# Interface changes in an antibody Fv against a Maritalea host attachment protein

The surface covered by this antibody Fv ran from an exposed helix of the Maritalea host attachment protein, across a lysine-rich patch, to a neighbouring strand. The light chain lay over the helix, and the heavy chain covered the lysines and the strand. All structures and binding effects described here, however plausible, were computed rather than measured.

Target sequence: MKSVSRRILVASSTMARFFDHLGVGKGLAEIEDKMIERDYLRAQDIQSDAAGRSFASHGDGSSAMEPKTDPTAKAQKDFATELAERLDVDATNKEFENLIIIAAPSMLGDIRNALSDGVKKKVEHELAKDLTHIPPSKIGKHLDDLLVV

Starting Fv: VH: DVQLQESGPSLVKPSQTLSLTCSVTGDSVTSYGWSWIRKFPGNRLEYMGFVFRDGTTYYNPSLKSRISITRDTSKNQYYLDLNSVTTEDTATYYCANWYGDYWGQGTLVTVSA VL: DIVLTQSPATLSVTPGNSVSLSCRASQSVSNLFHWYQQKSHESPRLLIKYATTRASGIPSRFSGSGSGTDFTLSINSVETEDFGMYFCQQDLDDPYTFGGGTKLEIK

Residues were numbered sequentially along each chain, not by an antibody scheme. Each mutant was made from and compared with the parent, meaning the best design up to that point.

## Light-chain p.Asp91Ile

Light-chain Asp91, in CDR-L3, formed a salt bridge with target Arg112. What p.Asp91Ile did, basically, was reduce predicted binding sharply, and the change was dropped. The mutant could not be placed reliably on the target. Isoleucine has no charge, so it probably left the arginine without a counter-ion.

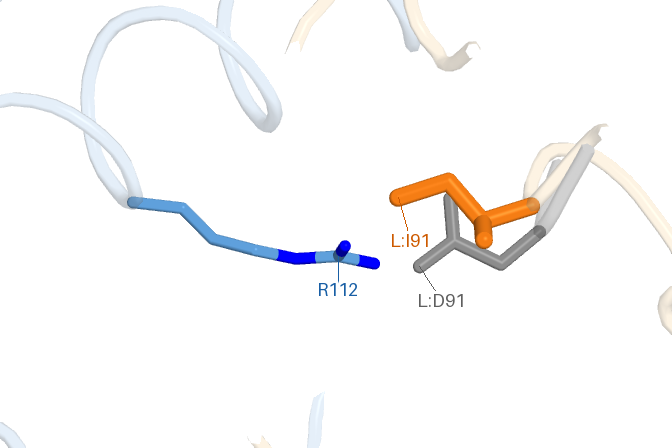
Light-chain p.Asp91Ile overlaid on the parent's pose beside target Arg112, with the old side chain in gray, the new one in orange and target residues in blue. The close-ups each come from a single predicted structure, whose polar contacts are dashed; the text follows the consensus of the predictions, so the two can differ.

## Heavy-chain p.Thr56Gly

Heavy-chain Thr56, in CDR-H2, rested against target His125. The p.Thr56Gly mutant was predicted to bind far less avidly than the parent and was discarded. No dependable binding mode emerged. Glycine removes the side chain and frees the backbone, which may have cost both the histidine contact and the shape of the loop.

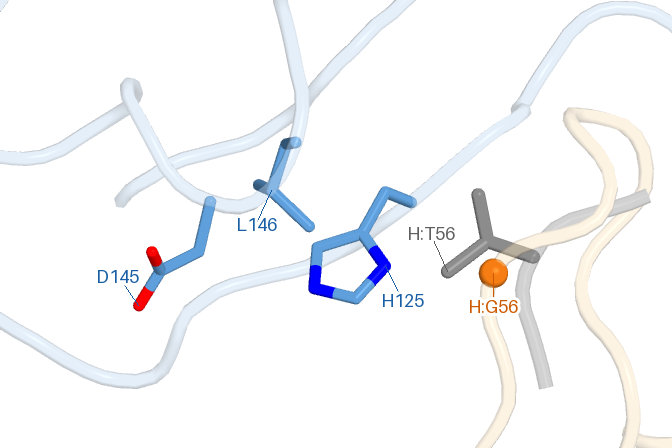
Heavy-chain p.Thr56Gly with target His125, Asp145 and Leu146.

## Heavy-chain p.Tyr99Trp

Heavy-chain Tyr99, in CDR-H3, lay against target Lys120. In a word, the prediction for p.Tyr99Trp was better, and this mutant became the parent.

The tryptophan kept Lys120 and also reached target Arg112 and Val123. Elsewhere, heavy-chain Asp54 gained contact with target His125, and light-chain Leu32 with Arg112. The larger indole ring probably filled the space between the helix and the lysine patch more completely, and its face suits the long side chains of arginine and lysine.

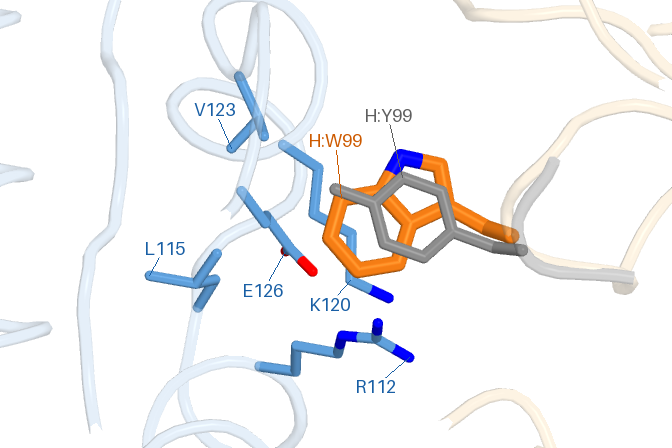
Heavy-chain p.Tyr99Trp with target Arg112, Leu115, Lys120, Val123 and Glu126.

## Light-chain p.Tyr50Gly

Light-chain Tyr50, in CDR-L2, covered Gly109, Arg112 and Asn113 on the target helix. With p.Tyr50Gly, the Fv was a much weaker predicted hit than the parent, so the tyrosine stayed. The mutant's position on the target was uncertain. A glycine in a helix leaves a flat spot where a ring can lie close, and removing the ring presumably left that spot bare.

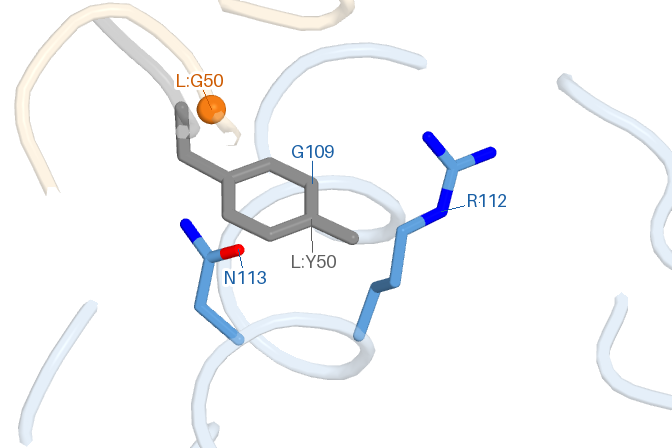
Light-chain p.Tyr50Gly with target Gly109, Arg112 and Asn113.

## Heavy-chain p.Asp54Leu

Heavy-chain Asp54, in CDR-H2, touched and hydrogen-bonded to target His125, but also sat against the like-charged Glu124. Changing it to leucine left predicted binding essentially as it was, and the parent was retained.

The leucine touched target Asn98 and Glu124 but no longer His125. Relief from charge repulsion may have been offset by the lost histidine interactions.

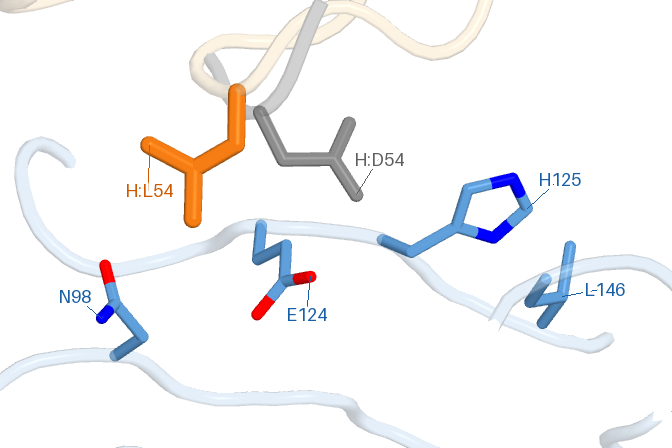
Heavy-chain p.Asp54Leu with target Asn98, Glu124, His125 and Leu146.

## Light-chain p.Tyr50Leu

Here leucine replaced light-chain Tyr50, the ring lying over target Gly109, Arg112 and Asn113. This mutant was expected to bind far less avidly than the parent and was set aside. Modelling gave no trustworthy complex. Together with the glycine result, this suggested that the site needed tyrosine's broad, flat ring or its hydroxyl, and that a branched hydrophobic group was not enough.

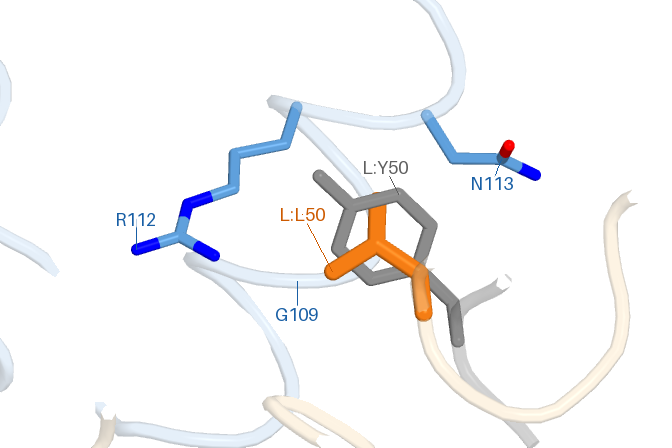
Light-chain p.Tyr50Leu with target Gly109, Arg112 and Asn113.

## Heavy-chain p.Thr56Ile

Heavy-chain Thr56, whose contact was target His125, was changed to isoleucine. The computed verdict, in a word, was better, and p.Thr56Ile joined p.Tyr99Trp in the parent.

The isoleucine held on to His125 and extended to target Leu146, while heavy-chain Arg53 gained a backbone-to-backbone hydrogen bond with target Glu124. Isoleucine keeps threonine's beta branch and adds nonpolar bulk. The position therefore seemed to reward hydrophobic filling, which also fitted the large loss with glycine.

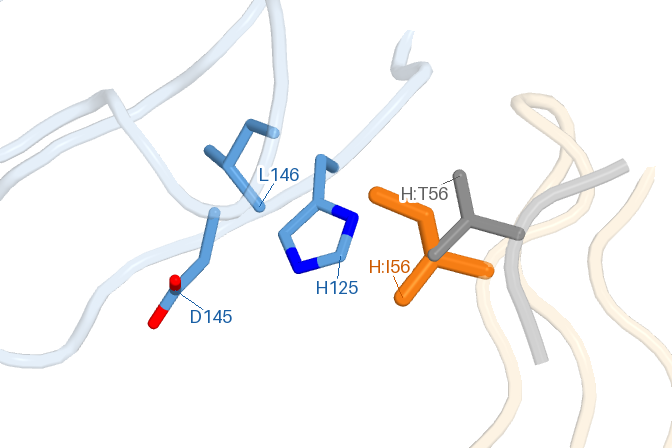
Heavy-chain p.Thr56Ile with target His125, Asp145 and Leu146.

## Light-chain p.Ser30Ala

Light-chain Ser30, in CDR-L1, sat against target Pro105 and Ser106. The Fv with p.Ser30Ala was a comparable hit to the parent in the predictions, and the change was not adopted.

Alanine made the same contacts, so the serine hydroxyl apparently added little. The backbone bond between heavy-chain Arg53 and target Glu124 disappeared without evident cost.

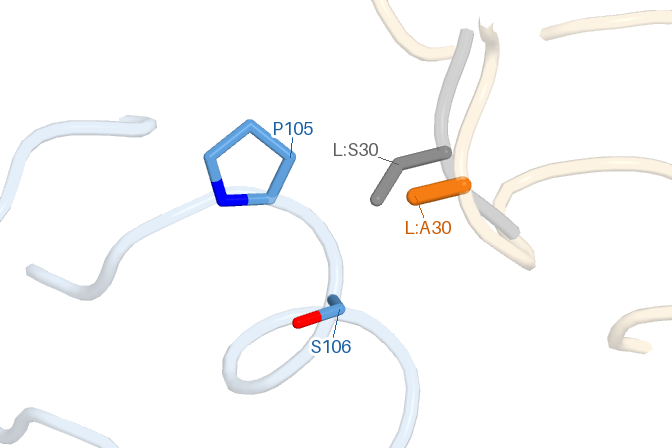
Light-chain p.Ser30Ala with target Pro105 and Ser106.

## Light-chain p.Ser30Asp/p.Thr53Leu

Light-chain Ser30 bordered target Pro105 and Ser106, and light-chain Thr53, in CDR-L2, touched and hydrogen-bonded to target Asn113. Together, the changes cut predicted binding heavily, and neither was kept.

The mutant had no well-defined placement. Aspartate may have brought an unwelcome charge to the helix, and leucine cannot supply threonine's hydrogen bond, but the two effects could not be separated.

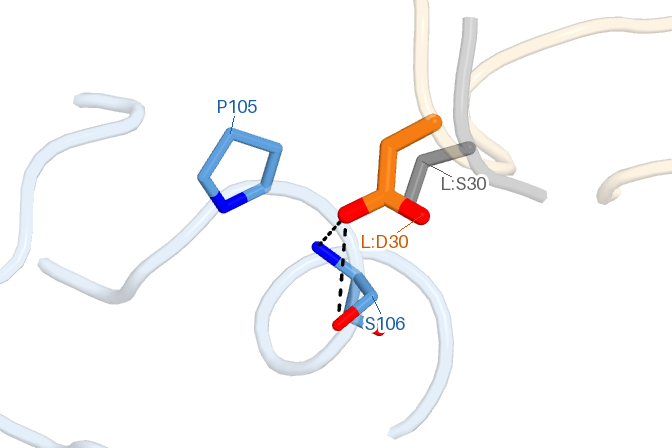
Light-chain p.Ser30Asp with target Pro105 and Ser106.

## Light-chain p.Asn31Asp

Light-chain Asn31, in CDR-L1, touched target Gly109 and hydrogen-bonded to Asp110. The p.Asn31Asp mutant was predicted to bind much less avidly than the parent and was rejected.

The new carboxylate lay close to that of Asp110. The shape had hardly changed, so the likely cause was the exchange of a hydrogen-bond donor for a repelling charge.

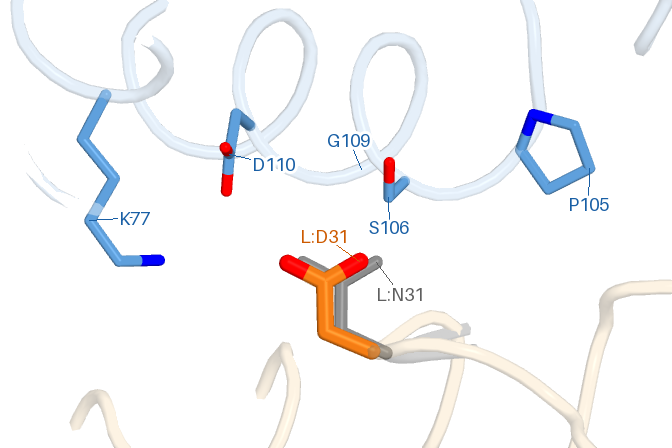
Light-chain p.Asn31Asp with target Lys77, Pro105, Ser106, Gly109 and Asp110.

## Heavy-chain p.Arg53Trp/light-chain p.Asp91Asn

Heavy-chain Arg53, in CDR-H2, hydrogen-bonded to target Asn98 and to the backbone from Lys121 through Glu124. Light-chain Asp91 paired with target Arg112. The prediction for the double mutant came down to far worse, and both original residues stayed.

No convincing complex was obtained. Tryptophan could hardly reproduce the arginine's hydrogen-bond network, and asparagine lacks the charge for a salt bridge. Either loss might have been enough.

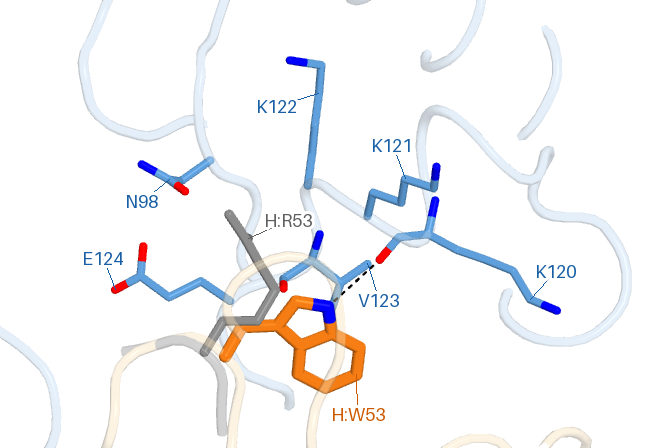
Heavy-chain p.Arg53Trp with target Asn98 and Lys120 through Glu124.

## Heavy-chain p.Phe52His

Heavy-chain Phe52, in CDR-H2, leaned on target His125. With p.Phe52His, the Fv was modelled as a hit on a par with the parent, which stayed unchanged.

The histidine kept that contact and hydrogen-bonded to the backbone of target Glu124. Heavy-chain Asp101 gained a salt bridge with target Lys120, and light-chain Asn31 a hydrogen bond to the target Ser106 backbone. However, heavy-chain Arg53 lost its backbone bond with Glu124, and heavy-chain Tyr58 let go of His125. The gains and losses seemed to cancel.

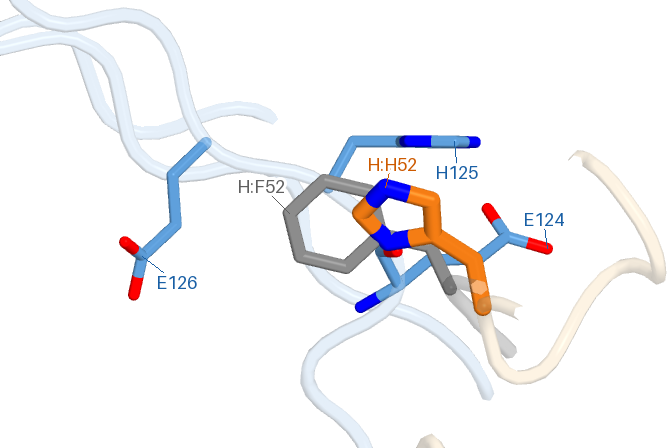
Heavy-chain p.Phe52His with target Glu124, His125 and Glu126.

## Light-chain p.Ser30Asn/p.Leu32Pro

In CDR-L1, light-chain Ser30 met target Pro105 and Ser106, while light-chain Leu32 touched Pro105, Gly109 and Arg112. The net effect of the two changes was a large fall in predicted binding, and they were abandoned.

The mutant's orientation on the target was unresolved. Proline may have distorted the loop while removing leucine's contacts, or asparagine may have crowded the helix. Neither change was tested alone.

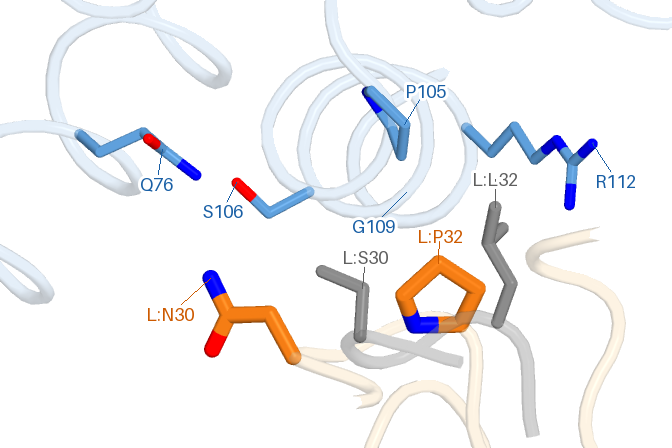
Light-chain p.Ser30Asn/p.Leu32Pro with target Gln76, Pro105, Ser106, Gly109 and Arg112.

## Heavy-chain p.Phe52Trp/p.Tyr58Ser

Heavy-chain Phe52 and Tyr58, both in CDR-H2, touched target His125, and the tyrosine also hydrogen-bonded to it. The double mutant was expected to bind more avidly than the parent and replaced it.

The tryptophan touched and hydrogen-bonded to His125 and reached target Glu126, whereas the serine made no lasting target contact. The indole may have taken over the tyrosine's role, with serine making room for it, but the gain could only be credited to the pair.

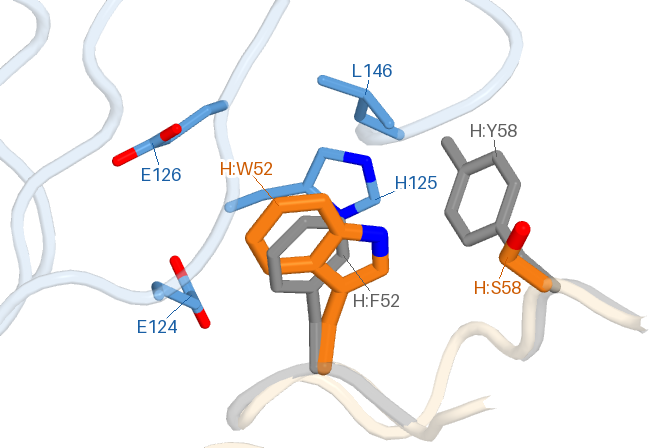
Heavy-chain p.Phe52Trp/p.Tyr58Ser with target Glu124, His125, Glu126 and Leu146.

## Light-chain p.Thr53Ser

Light-chain Thr53 lay against target Asn113 and hydrogen-bonded to it. In a word, p.Thr53Ser was neutral for predicted binding, and it was not carried forward.

Serine kept the hydrogen bond but lost the close packing, and light-chain Asn31 picked up contact with target Ser106. The threonine methyl group thus appeared dispensable.

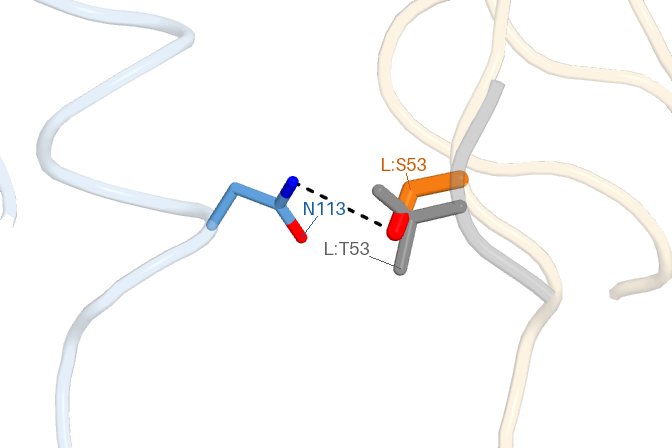
Light-chain p.Thr53Ser with target Asn113.

## Light-chain p.Leu92Phe

Light-chain Leu92, in CDR-L3, touched target Pro105. The Fv with p.Leu92Phe was a predicted hit of similar strength to the parent, so the leucine stayed.

Phenylalanine likewise touched only Pro105, and light-chain Leu32 lost contact with target Arg112. The extra bulk apparently found no further surface to cover.

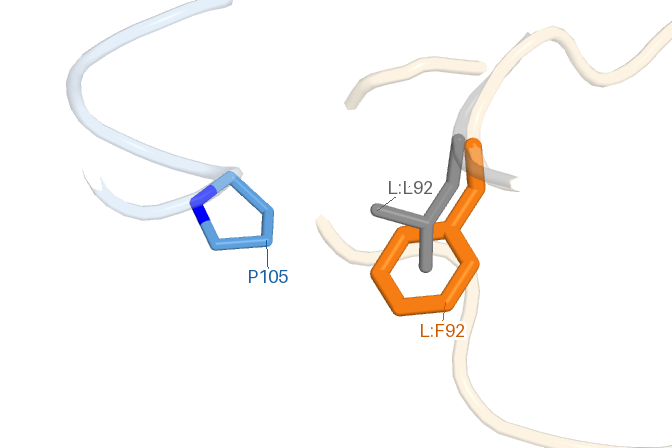
Light-chain p.Leu92Phe with target Pro105.

## The resulting design

The best design carried heavy-chain p.Phe52Trp/p.Thr56Ile/p.Tyr58Ser/p.Tyr99Trp and the original light chain. Its interface was modelled with confidence, and its predicted binding was far better than that of the starting Fv.

Final Fv: VH: DVQLQESGPSLVKPSQTLSLTCSVTGDSVTSYGWSWIRKFPGNRLEYMGFVWRDGITSYNPSLKSRISITRDTSKNQYYLDLNSVTTEDTATYYCANWWGDYWGQGTLVTVSA VL: DIVLTQSPATLSVTPGNSVSLSCRASQSVSNLFHWYQQKSHESPRLLIKYATTRASGIPSRFSGSGSGTDFTLSINSVETEDFGMYFCQQDLDDPYTFGGGTKLEIK

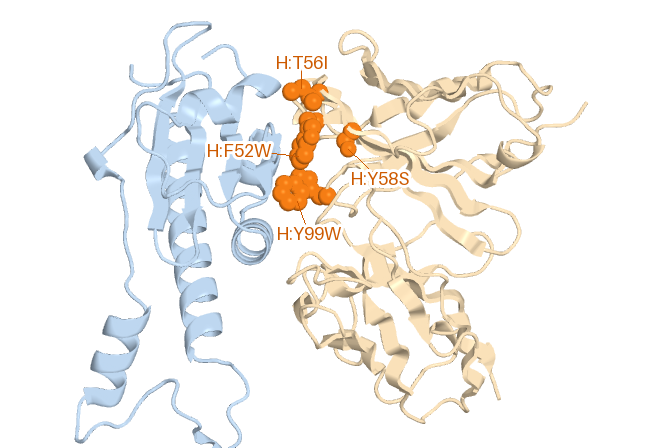
The final complex, with the target in pale blue, the Fv in pale orange and side chains that differ from the start as orange spheres.

## What the target wanted from a binder

On the target helix, the predictions favored keeping light-chain Asp91 as a negative partner for Arg112, Tyr50 as a flat ring over Gly109, and Asn31 as a neutral donor to Asp110. Small side chains suited light-chain position 30, a hydroxyl residue suited position 53, and either leucine or phenylalanine served at position 92.

The predicted gains came from larger side chains on the heavy chain. Tryptophan at position 99 bridged target Arg112, Lys120 and Val123, and isoleucine at 56 joined His125 to Leu146. Tryptophan at 52, paired with serine at 58, covered His125 and Glu126. Heavy-chain Arg53 and light-chain Leu32 looked worth keeping for their contacts, although each was changed only in a double mutant.

The predictions argued against a negative charge facing target Asp110, the loss of the charge opposite Arg112, glycine or leucine at light-chain position 50, and glycine at heavy-chain position 56.